# Changing a minibinder against ribonuclease VapC

The target is the bacterial ribonuclease VapC.

Target sequence: MGRAIVYLIDTNIIIYYLEGEQAAVSFLRSHRGKLAISPITWMETLSYSFSADEEHVVRTFLKEFRLIEISSFVMELSVEIRRKKKMKLPDAIIAASAVHHDLILVTRNIKDFNGTALKTLDPFAAS

Starting binder: EYFSEEEFAEIAKRQRAKIPESGGNPDYVKLLELFQRAMAAGPKKEKLAQKIARVIKFILTPQ

Folding the sequences together gives this model.
Amino acid sequence: MGRAIVYLIDTNIIIYYLEGEQAAVSFLRSHRGKLAISPITWMETLSYSFSADEEHVVRTFLKEFRLIEISSFVMELSVEIRRKKKMKLPDAIIAASAVHHDLILVTRNIKDFNGTALKTLDPFAAS
Amino acid sequence: EYFSEEEFAEIAKRQRAKIPESGGNPDYVKLLELFQRAMAAGPKKEKLAQKIARVIKFILTPQ
């Protein structure tokens, strides 16, 4: 039986991990095996200006996440979200992916997703 | 310094398991090579060494 995926991780959280920010390090390590990314996150992360060695490190790290494809269902939901709320297309796809797959979006930009059915978590919020 | 003794033991175990039928990960082997080179380069590659160490620690974390 495969492990249940719970969390959809945004680009900034990936970068914070690589930079050693403790909130991101603690969160991602404690949930290893439950983590997914969107192809949007994959593309945004690798669009950063990395040296060849850094890029290999990042690519290796990203393989530890479940890559959640953008299905026709996610596409349709993305359209619905954009009709209801002014939102950049990449964000709408990420929100739709999280809603469709019943995942918690891990992000620092919680307010960017207000007014959706999306569950969010900011690992940097005070506990 | 970067890894505990337990982490070093797990690293050595997984490096021995790089045989494909044993579940070795070719990207993990390359990651270790990059780490060794970054360590050998000293302070100018310290940030890279830290990033590599954090990724290795993630991979070593039990699921």
């Amino acid at each position: 039986m495969g492990r249940a995926i719970v969390y959809l991780i945004d680009t900034n959280i990936i970068i914070y991990y690589l930079e050693g920010e403790q909130a991101a390090v603690s969160f991602l390590r404690s949930h290893r095996g439950k983590l997914a990314i969107s192809p949007i996150t994959w593309m945004e992360t690798l669009s950063y200006s990395f040296s060849a060695d850094e890029e290999h490190v990042v690519r290796t790290f990203l393989k530890e996440f479940r890559l959640i494809e953008i299905s026709s269902f996610v596409m349709e939901l993305s359209v619905e979200i954009r009709r209801k709320k002014k939102m950049k297309l990449p964000d709408a796809i990420i929100a739709a992916s999280a809603v469709h797959h019943d995942l918690i979006l891990v992000t620092r930009n919680i307010k960017d997703f207000n007014g959706t059915a999306l569950k969010t978590l900011d690992p940097f919020a005070a506990s | 310094e970067y890894f505990s003794e337990e982490e070093f033991a797990e690293i050595a175990k997984r490096q021995r398991a790089k045989i494909p039928e044993s579940g070795g990960n070719p990207d993990y082997v390359k990651l270790l090579e990059l780490f060794q080179r970054a360590m050998a380069a000293g302070p100018k590659k310290e940030k890279l060494a830290q990033k590599i160490a954090r990724v290795i620690k993630f991979i070593l974390t039990p699921q």

All structures and binding effects described here come from computer prediction, not from laboratory measurement.

## Val19, Leu51 and Met57

Is binding impaired by giving the binder valine in place of Ile19, leucine in place of Lys51 and methionine in place of Lys57?

Prediction: Not at all; it's enhanced. Leu51 trades a salt bridge to target Glu54 for packing against that residue and the target's Leu18 and Val57. Met57 settles against target Arg29, while position 19 stays off the interface. Added nonpolar contact may help, though no single change can take the credit. This candidate becomes the baseline, which is replaced only when another improves on it.

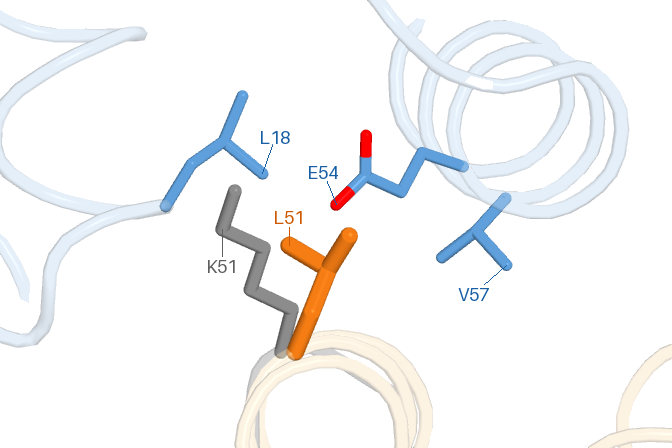
Leucine (orange) in place of Lys51 (gray), with target Leu18, Glu54 and Val57 (blue). Only one of the repeated predictions is pictured each time, with dashes for its possible hydrogen bonds; a bond that most other predictions lack is treated as absent in the text.

## Met52, Gln54 and Leu58

Are methionine in place of Ile52, glutamine in place of Arg54 and leucine in place of Phe58 likely to make the binder stickier?

Prediction: No, likely far less sticky. In the baseline, Phe58 nestles among target residues including Tyr17, Leu28, Leu35 and Phe61, Arg54 hydrogen-bonds to the target's Leu18 backbone, and Ile52 meets target Val57. The candidate cannot be placed reliably, so its new contacts are unknown.

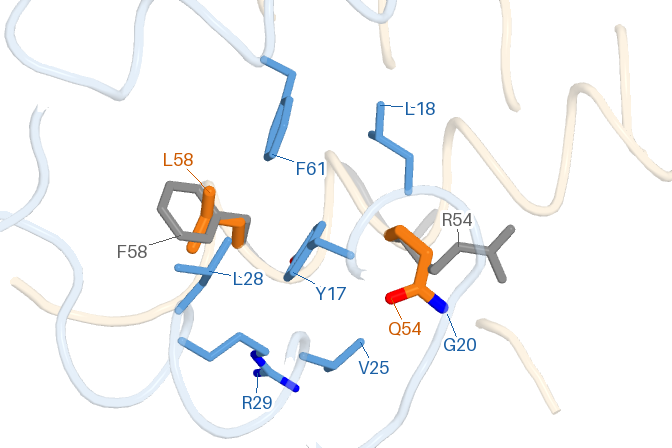
Leucine in place of Phe58 and glutamine in place of Arg54, with target Tyr17, Leu18, Leu28 and Phe61.

## Leu27, Leu54 and Met58

Do leucines in place of Asp27 and Arg54, with methionine in place of Phe58, weaken binding?

Prediction: Yes, severely. Leu27 loses the salt bridge to target Lys63, Leu54 cannot hydrogen-bond to the target's Leu18 backbone, and Met58 no longer packs against target Tyr17 or Leu35. Both the missing polar links and the missing ring may matter.

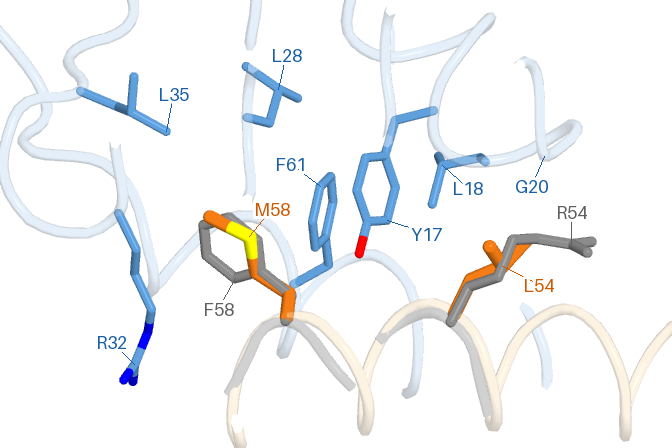
Methionine in place of Phe58 and leucine in place of Arg54, with target Tyr17, Leu18, Leu35 and Phe61.

## Phe48 and Ala52

Is binding impaired by phenylalanine in place of Leu48 and alanine in place of Ile52?

Prediction: No, it's enhanced. Phe48 keeps leucine's contacts with target Asp53 and Glu54 and also reaches target Val57, from which the small Ala52 largely withdraws. The larger and smaller side chains, one helical turn apart, may complement each other. Both join the baseline.

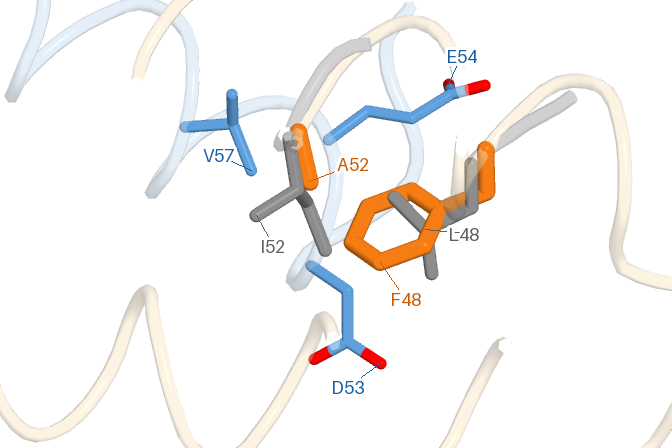
Phenylalanine in place of Leu48 and alanine in place of Ile52, with target Asp53, Glu54 and Val57.

## Gln30 and Glu61

Are glutamine in place of Lys30 and glutamate in place of Thr61 likely to make the binder stickier?

Prediction: No, likely less sticky. Position 30 still rests on target His56. In the binder's tail, Glu61 loses threonine's hydrogen bond to target Arg29 and its packing against target Arg29 and Arg32, while binder Ile59 loses its backbone bond to that Arg32. A loosened tail may be responsible.

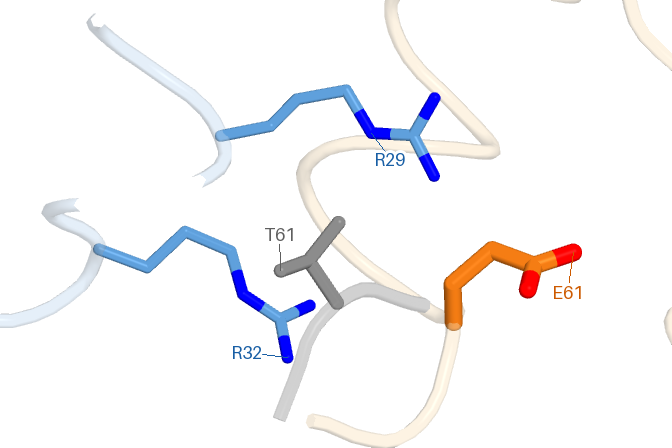
Glutamate in place of Thr61, with target Arg29 and Arg32.

## Glu27, Phe28 and Glu54

Do glutamates in place of Asp27 and Arg54, with phenylalanine in place of Tyr28, weaken binding?

Prediction: Yes, they do. Glu27 preserves the salt bridge to target Lys63, making the other changes likelier causes. Phe28, lacking tyrosine's hydroxyl, loses a hydrogen bond to target Glu64 and also leaves target Thr60. Glu54 cannot donate arginine's hydrogen bond to the target's Leu18 backbone.

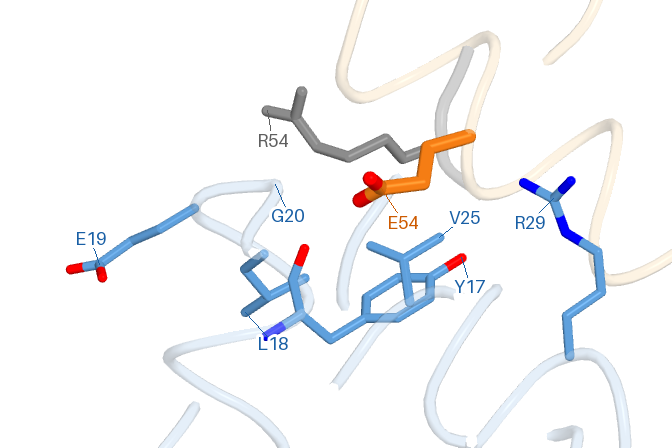
Glutamate in place of Arg54, with target Tyr17, Leu18, Glu19 and Gly20.

## Thr28, Leu55 and Gln61

Is binding impaired by threonine in place of Tyr28, leucine in place of Val55 and glutamine in place of Thr61?

Prediction: Yes, greatly impaired. Thr28 falls short of target Thr60 and Glu64. Leu55 keeps target Val57 and Phe61 and adds Thr60, but its bulk may displace neighbors, since binder Leu51, Arg54 and Met57 all shed contacts. Gln61 loses the backbone bond to target Arg32.

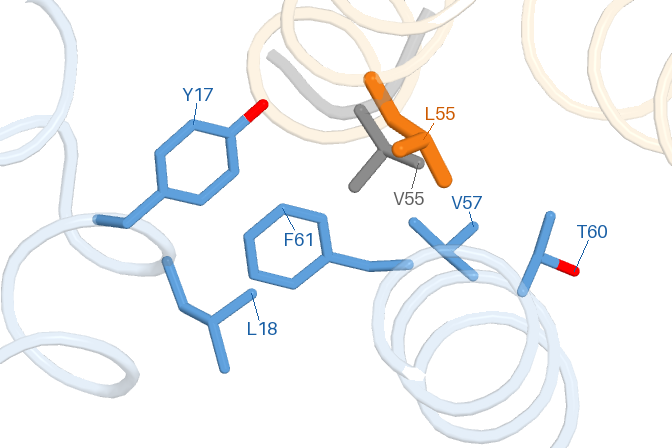
Leucine in place of Val55, with target Val57, Thr60 and Phe61.

## Met15, Lys20 and Ile39

Are methionine in place of Gln15, lysine in place of Pro20 and isoleucine in place of Met39 likely to make the binder stickier?

Prediction: Yes, likely stickier. None of these positions holds a steady target contact before or after, so the effect appears indirect. Removing a proline may steady the first helix. Elsewhere, binder Glu1 gains a backbone bond to target Gly20 and a salt bridge to target Arg29, which loses its hydrogen bond with binder Thr61. All three changes join the baseline.

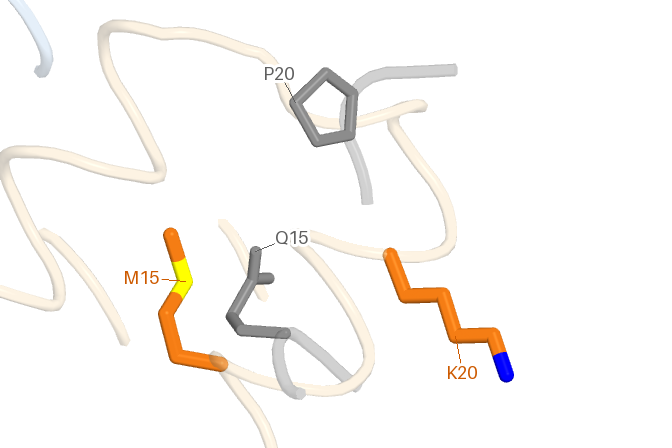
Methionine in place of Gln15 and lysine in place of Pro20, with the old binder overlaid on the new pose.

## Tyr52, Ile55 and Trp58

Do tyrosine in place of Ala52, isoleucine in place of Val55 and tryptophan in place of Phe58 weaken binding?

Prediction: Yes, they do. The larger side chains add packing against target Val57, Leu18 and Phe65, respectively, but binder Asp27 loses its hold on target His56. The combined bulk may crowd an already snug interface.

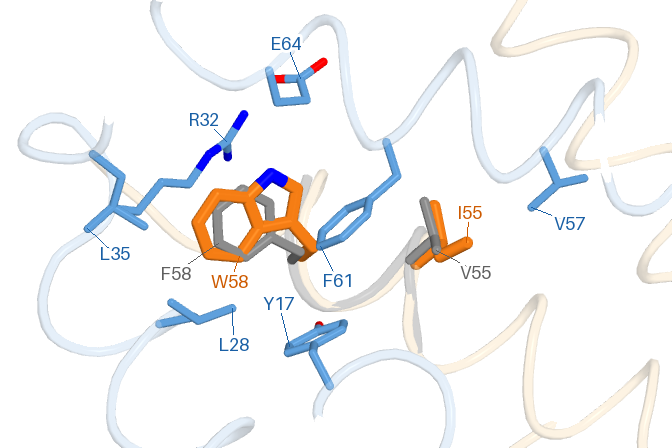
Tryptophan in place of Phe58 and isoleucine in place of Val55, with target Tyr17, Leu28, Val57 and Phe61.

## Asp1 and Ile51

Is binding impaired by aspartate in place of Glu1 and isoleucine in place of Leu51?

Prediction: No, it's preserved, and the baseline stays. Asp1 keeps the negative charge and the bridge to target Arg29. Ile51 only grazes target Leu18, Glu54 and Val57, suggesting that leucine's closer packing is dispensable.

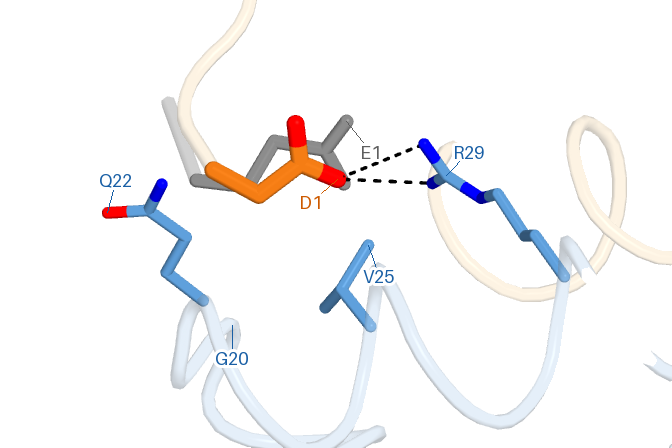
Aspartate in place of Glu1, with target Gly20, Val25 and Arg29.

## Met51 and Tyr63

Are methionine in place of Leu51 and tyrosine in place of Gln63 likely to make the binder stickier?

Prediction: No, likely unchanged. Met51, also nonpolar, covers the same patch as leucine. At the binder's end, Tyr63 exchanges a backbone bond to target Arg3 for packing against it, apparently an even trade.

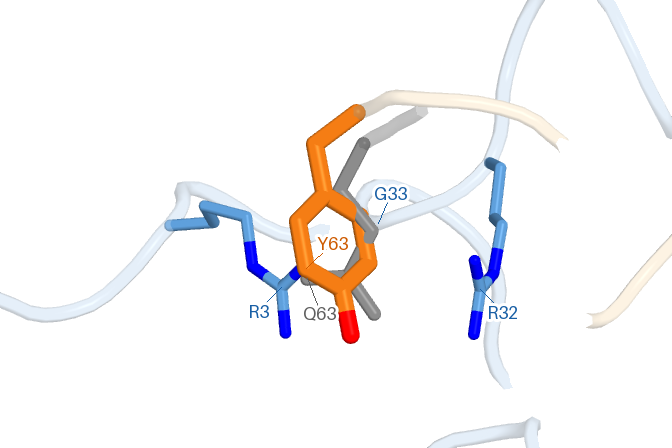
Tyrosine in place of Gln63, with target Arg3, Arg32 and Gly33.

## His48, Asp57 and Lys59

Do histidine in place of Phe48, aspartate in place of Met57 and lysine in place of Ile59 weaken binding?

Prediction: Yes, they do. Asp57 and Lys59 form salt bridges to target Arg29 and Glu64, respectively. His48 hydrogen-bonds to target Ser51 but leaves target Asp53 and Val57. Polar groups must shed water to pair up, so these bonds may not repay the lost nonpolar packing.

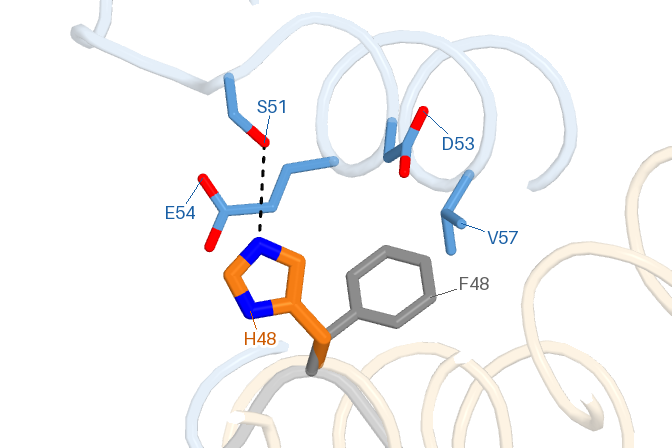
Histidine in place of Phe48, with target Ser51, Asp53, Glu54 and Val57.

## Lys5, Val17 and Ile19

Is binding impaired by lysine in place of Glu5, valine in place of Ala17 and isoleucine in place of Val19?

Prediction: No, it's preserved. All three lie in the binder's first helix and make no lasting contact with the target in either form.

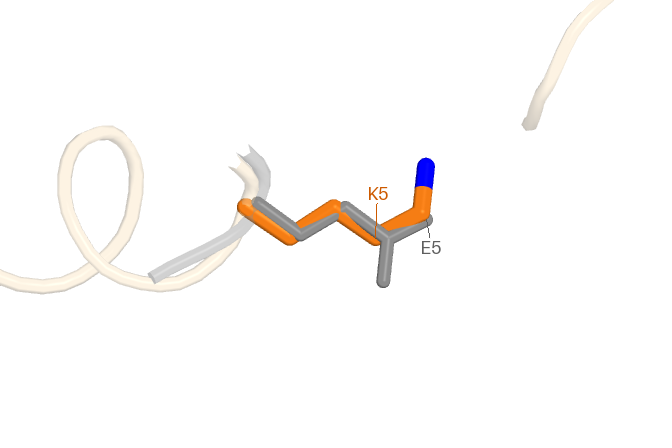
Lysine in place of Glu5, with no target residue near enough to show.

## Gln1 and Leu59

Are glutamine in place of Glu1 and leucine in place of Ile59 likely to make the binder stickier?

Prediction: No, likely unchanged. Neutral Gln1 keeps the backbone bond to target Gly20 but loses the salt bridge to target Arg29, which therefore seems optional. Leu59 reproduces isoleucine's contacts with target Arg32 and Glu64.

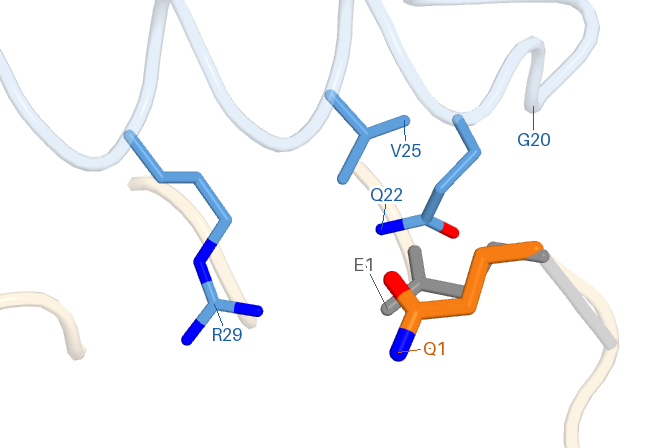
Glutamine in place of Glu1, with target Gly20, Val25 and Arg29.

## Leu8, Glu36 and Lys51

Do leucine in place of Phe8, glutamate in place of Gln36 and lysine in place of Leu51 weaken binding?

Prediction: No, binding looks unaffected. Positions 8 and 36 lie off the interface. Lys51 leaves target Val57 but still leans on target Leu18 and regains its bridge to target Glu54. This cautions against crediting Leu51 alone for the first candidate's gain.

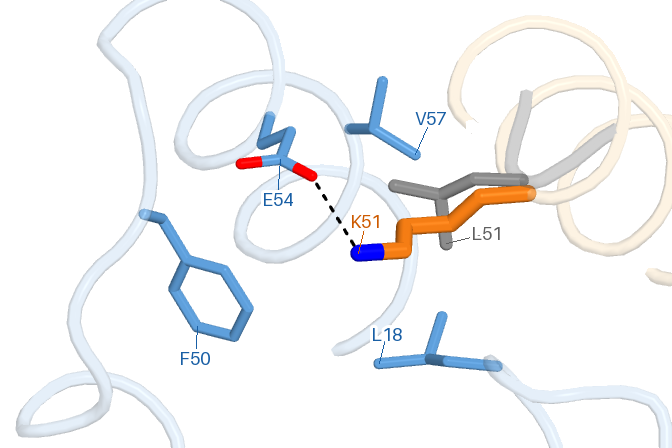
Lysine in place of Leu51, with target Leu18, Glu54 and Val57.

## Ile34, Ala57 and Ser61

Is binding impaired by isoleucine in place of Leu34, alanine in place of Met57 and serine in place of Thr61?

Prediction: No, it's preserved. Ile34 still covers target Asp53 and His56, and Ser61 keeps the backbone bond to target Arg32. Ala57 merely brushes target Arg29, a loss perhaps offset by a new salt bridge from binder Arg37 to target Asp53.

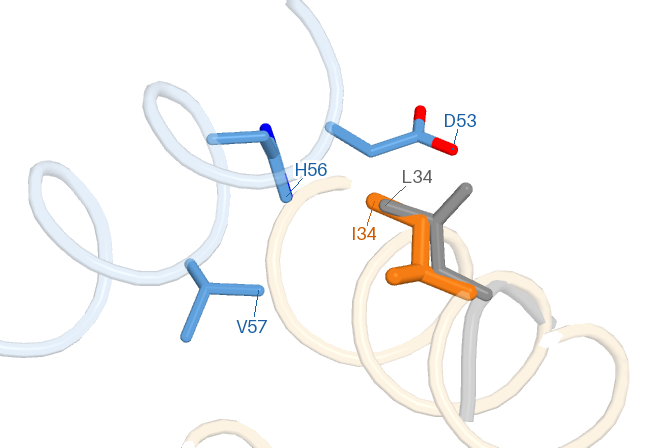
Isoleucine in place of Leu34, with target Asp53, His56 and Val57.

## Tyr3, Lys51 and Arg58

Are tyrosine in place of Phe3, lysine in place of Leu51 and arginine in place of Phe58 likely to make the binder stickier?

Prediction: No, likely less sticky. Tyr3 adds a hydrogen bond to target Arg29, and Lys51 is tolerated in an earlier candidate, so suspicion falls on Arg58. It loses target Leu35 and Glu64 and brings positive charge into a largely nonpolar pocket beside target Arg32.

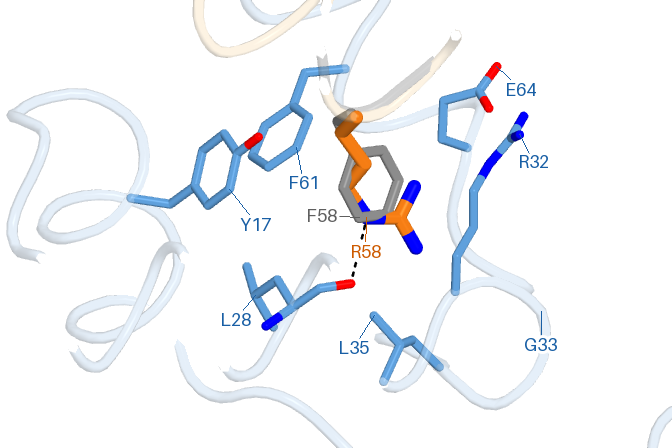
Arginine in place of Phe58, with target Leu28, Arg32, Leu35 and Phe61.

## Tyr31, Tyr61 and Trp63

Do tyrosines in place of Leu31 and Thr61, with tryptophan in place of Gln63, weaken binding?

Prediction: Yes, they do. Tyr31 adds contact with target His56 and Thr60, but Tyr61 shifts its packing from target Arg32 to Ser30, and Trp63 lets go of target Arg3, Arg32 and Gly33. The tail may not accommodate both large rings.

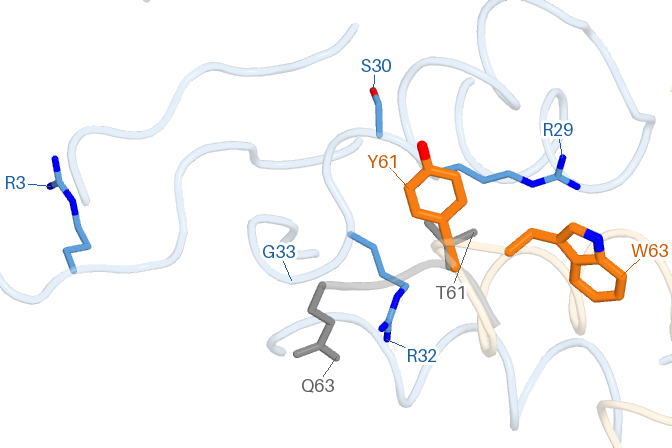
Tyrosine in place of Thr61 and tryptophan in place of Gln63, with target Arg3, Arg29, Ser30 and Arg32.

## Ser31, Val57 and Glu61

Is binding impaired by serine in place of Leu31, valine in place of Met57 and glutamate in place of Thr61?

Prediction: No, it's preserved. Ser31 trades packing against target Val57 for a hydrogen bond to target Thr60, and the new valine still meets target Arg29. This time Glu61 stays against target Arg29 and Arg32, forming a salt bridge with the former, so its effect seems to depend on context.

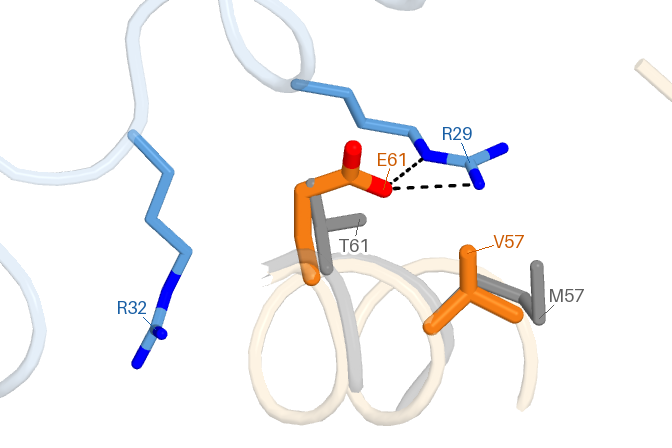
Glutamate in place of Thr61 and valine in place of Met57, with target Arg29 and Arg32.

## What VapC wants from a binder

The best design is the candidate that adds Met15, Lys20 and Ile39 to the earlier Val19, Phe48, Leu51, Ala52 and Met57. It is predicted to bind far better than the start, with a confidently modelled interface.

Final binder: EYFSEEEFAEIAKRMRAKVKESGGNPDYVKLLELFQRAIAAGPKKEKFAQLAARVIMFILTPQ

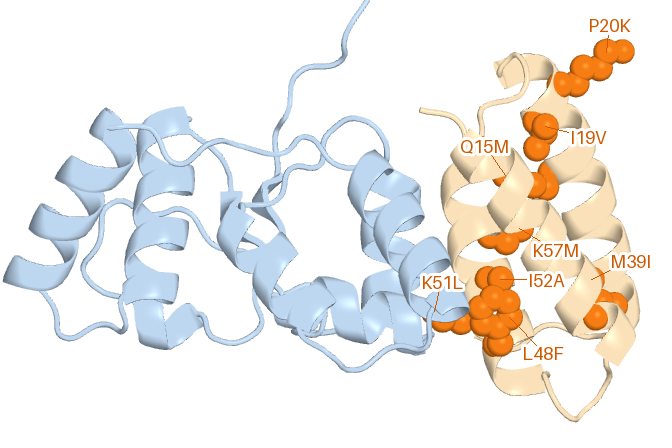
The final complex, with the target pale blue, the binder pale orange and side chains that differ from the start as orange spheres.

The predictions favor an interface centered on the binder's third helix. Phe58 fills the pocket around target Tyr17, Leu28, Leu35 and Phe61, and Arg54 donates a hydrogen bond to the target's Leu18 backbone. Around target Val57, they favor aromatic Phe48 with small Ala52 and compact Val55. From the second helix, they favor Tyr28 against target Thr60 and Glu64, and an acidic residue at position 27 facing target Lys63. A nonpolar residue at 59 and a small polar one at 61 suit the stretch along target Arg32, while binder positions 1, 51 and 57 accept more variety.

Every candidate replacing Phe58, Arg54 or Tyr28 is predicted to bind less well, although each carries other changes too. The predictions also disfavor enlarging binder positions 52, 55 and 58 together, loading the tail with several large rings, and trading several nonpolar interface residues for polar ones at once.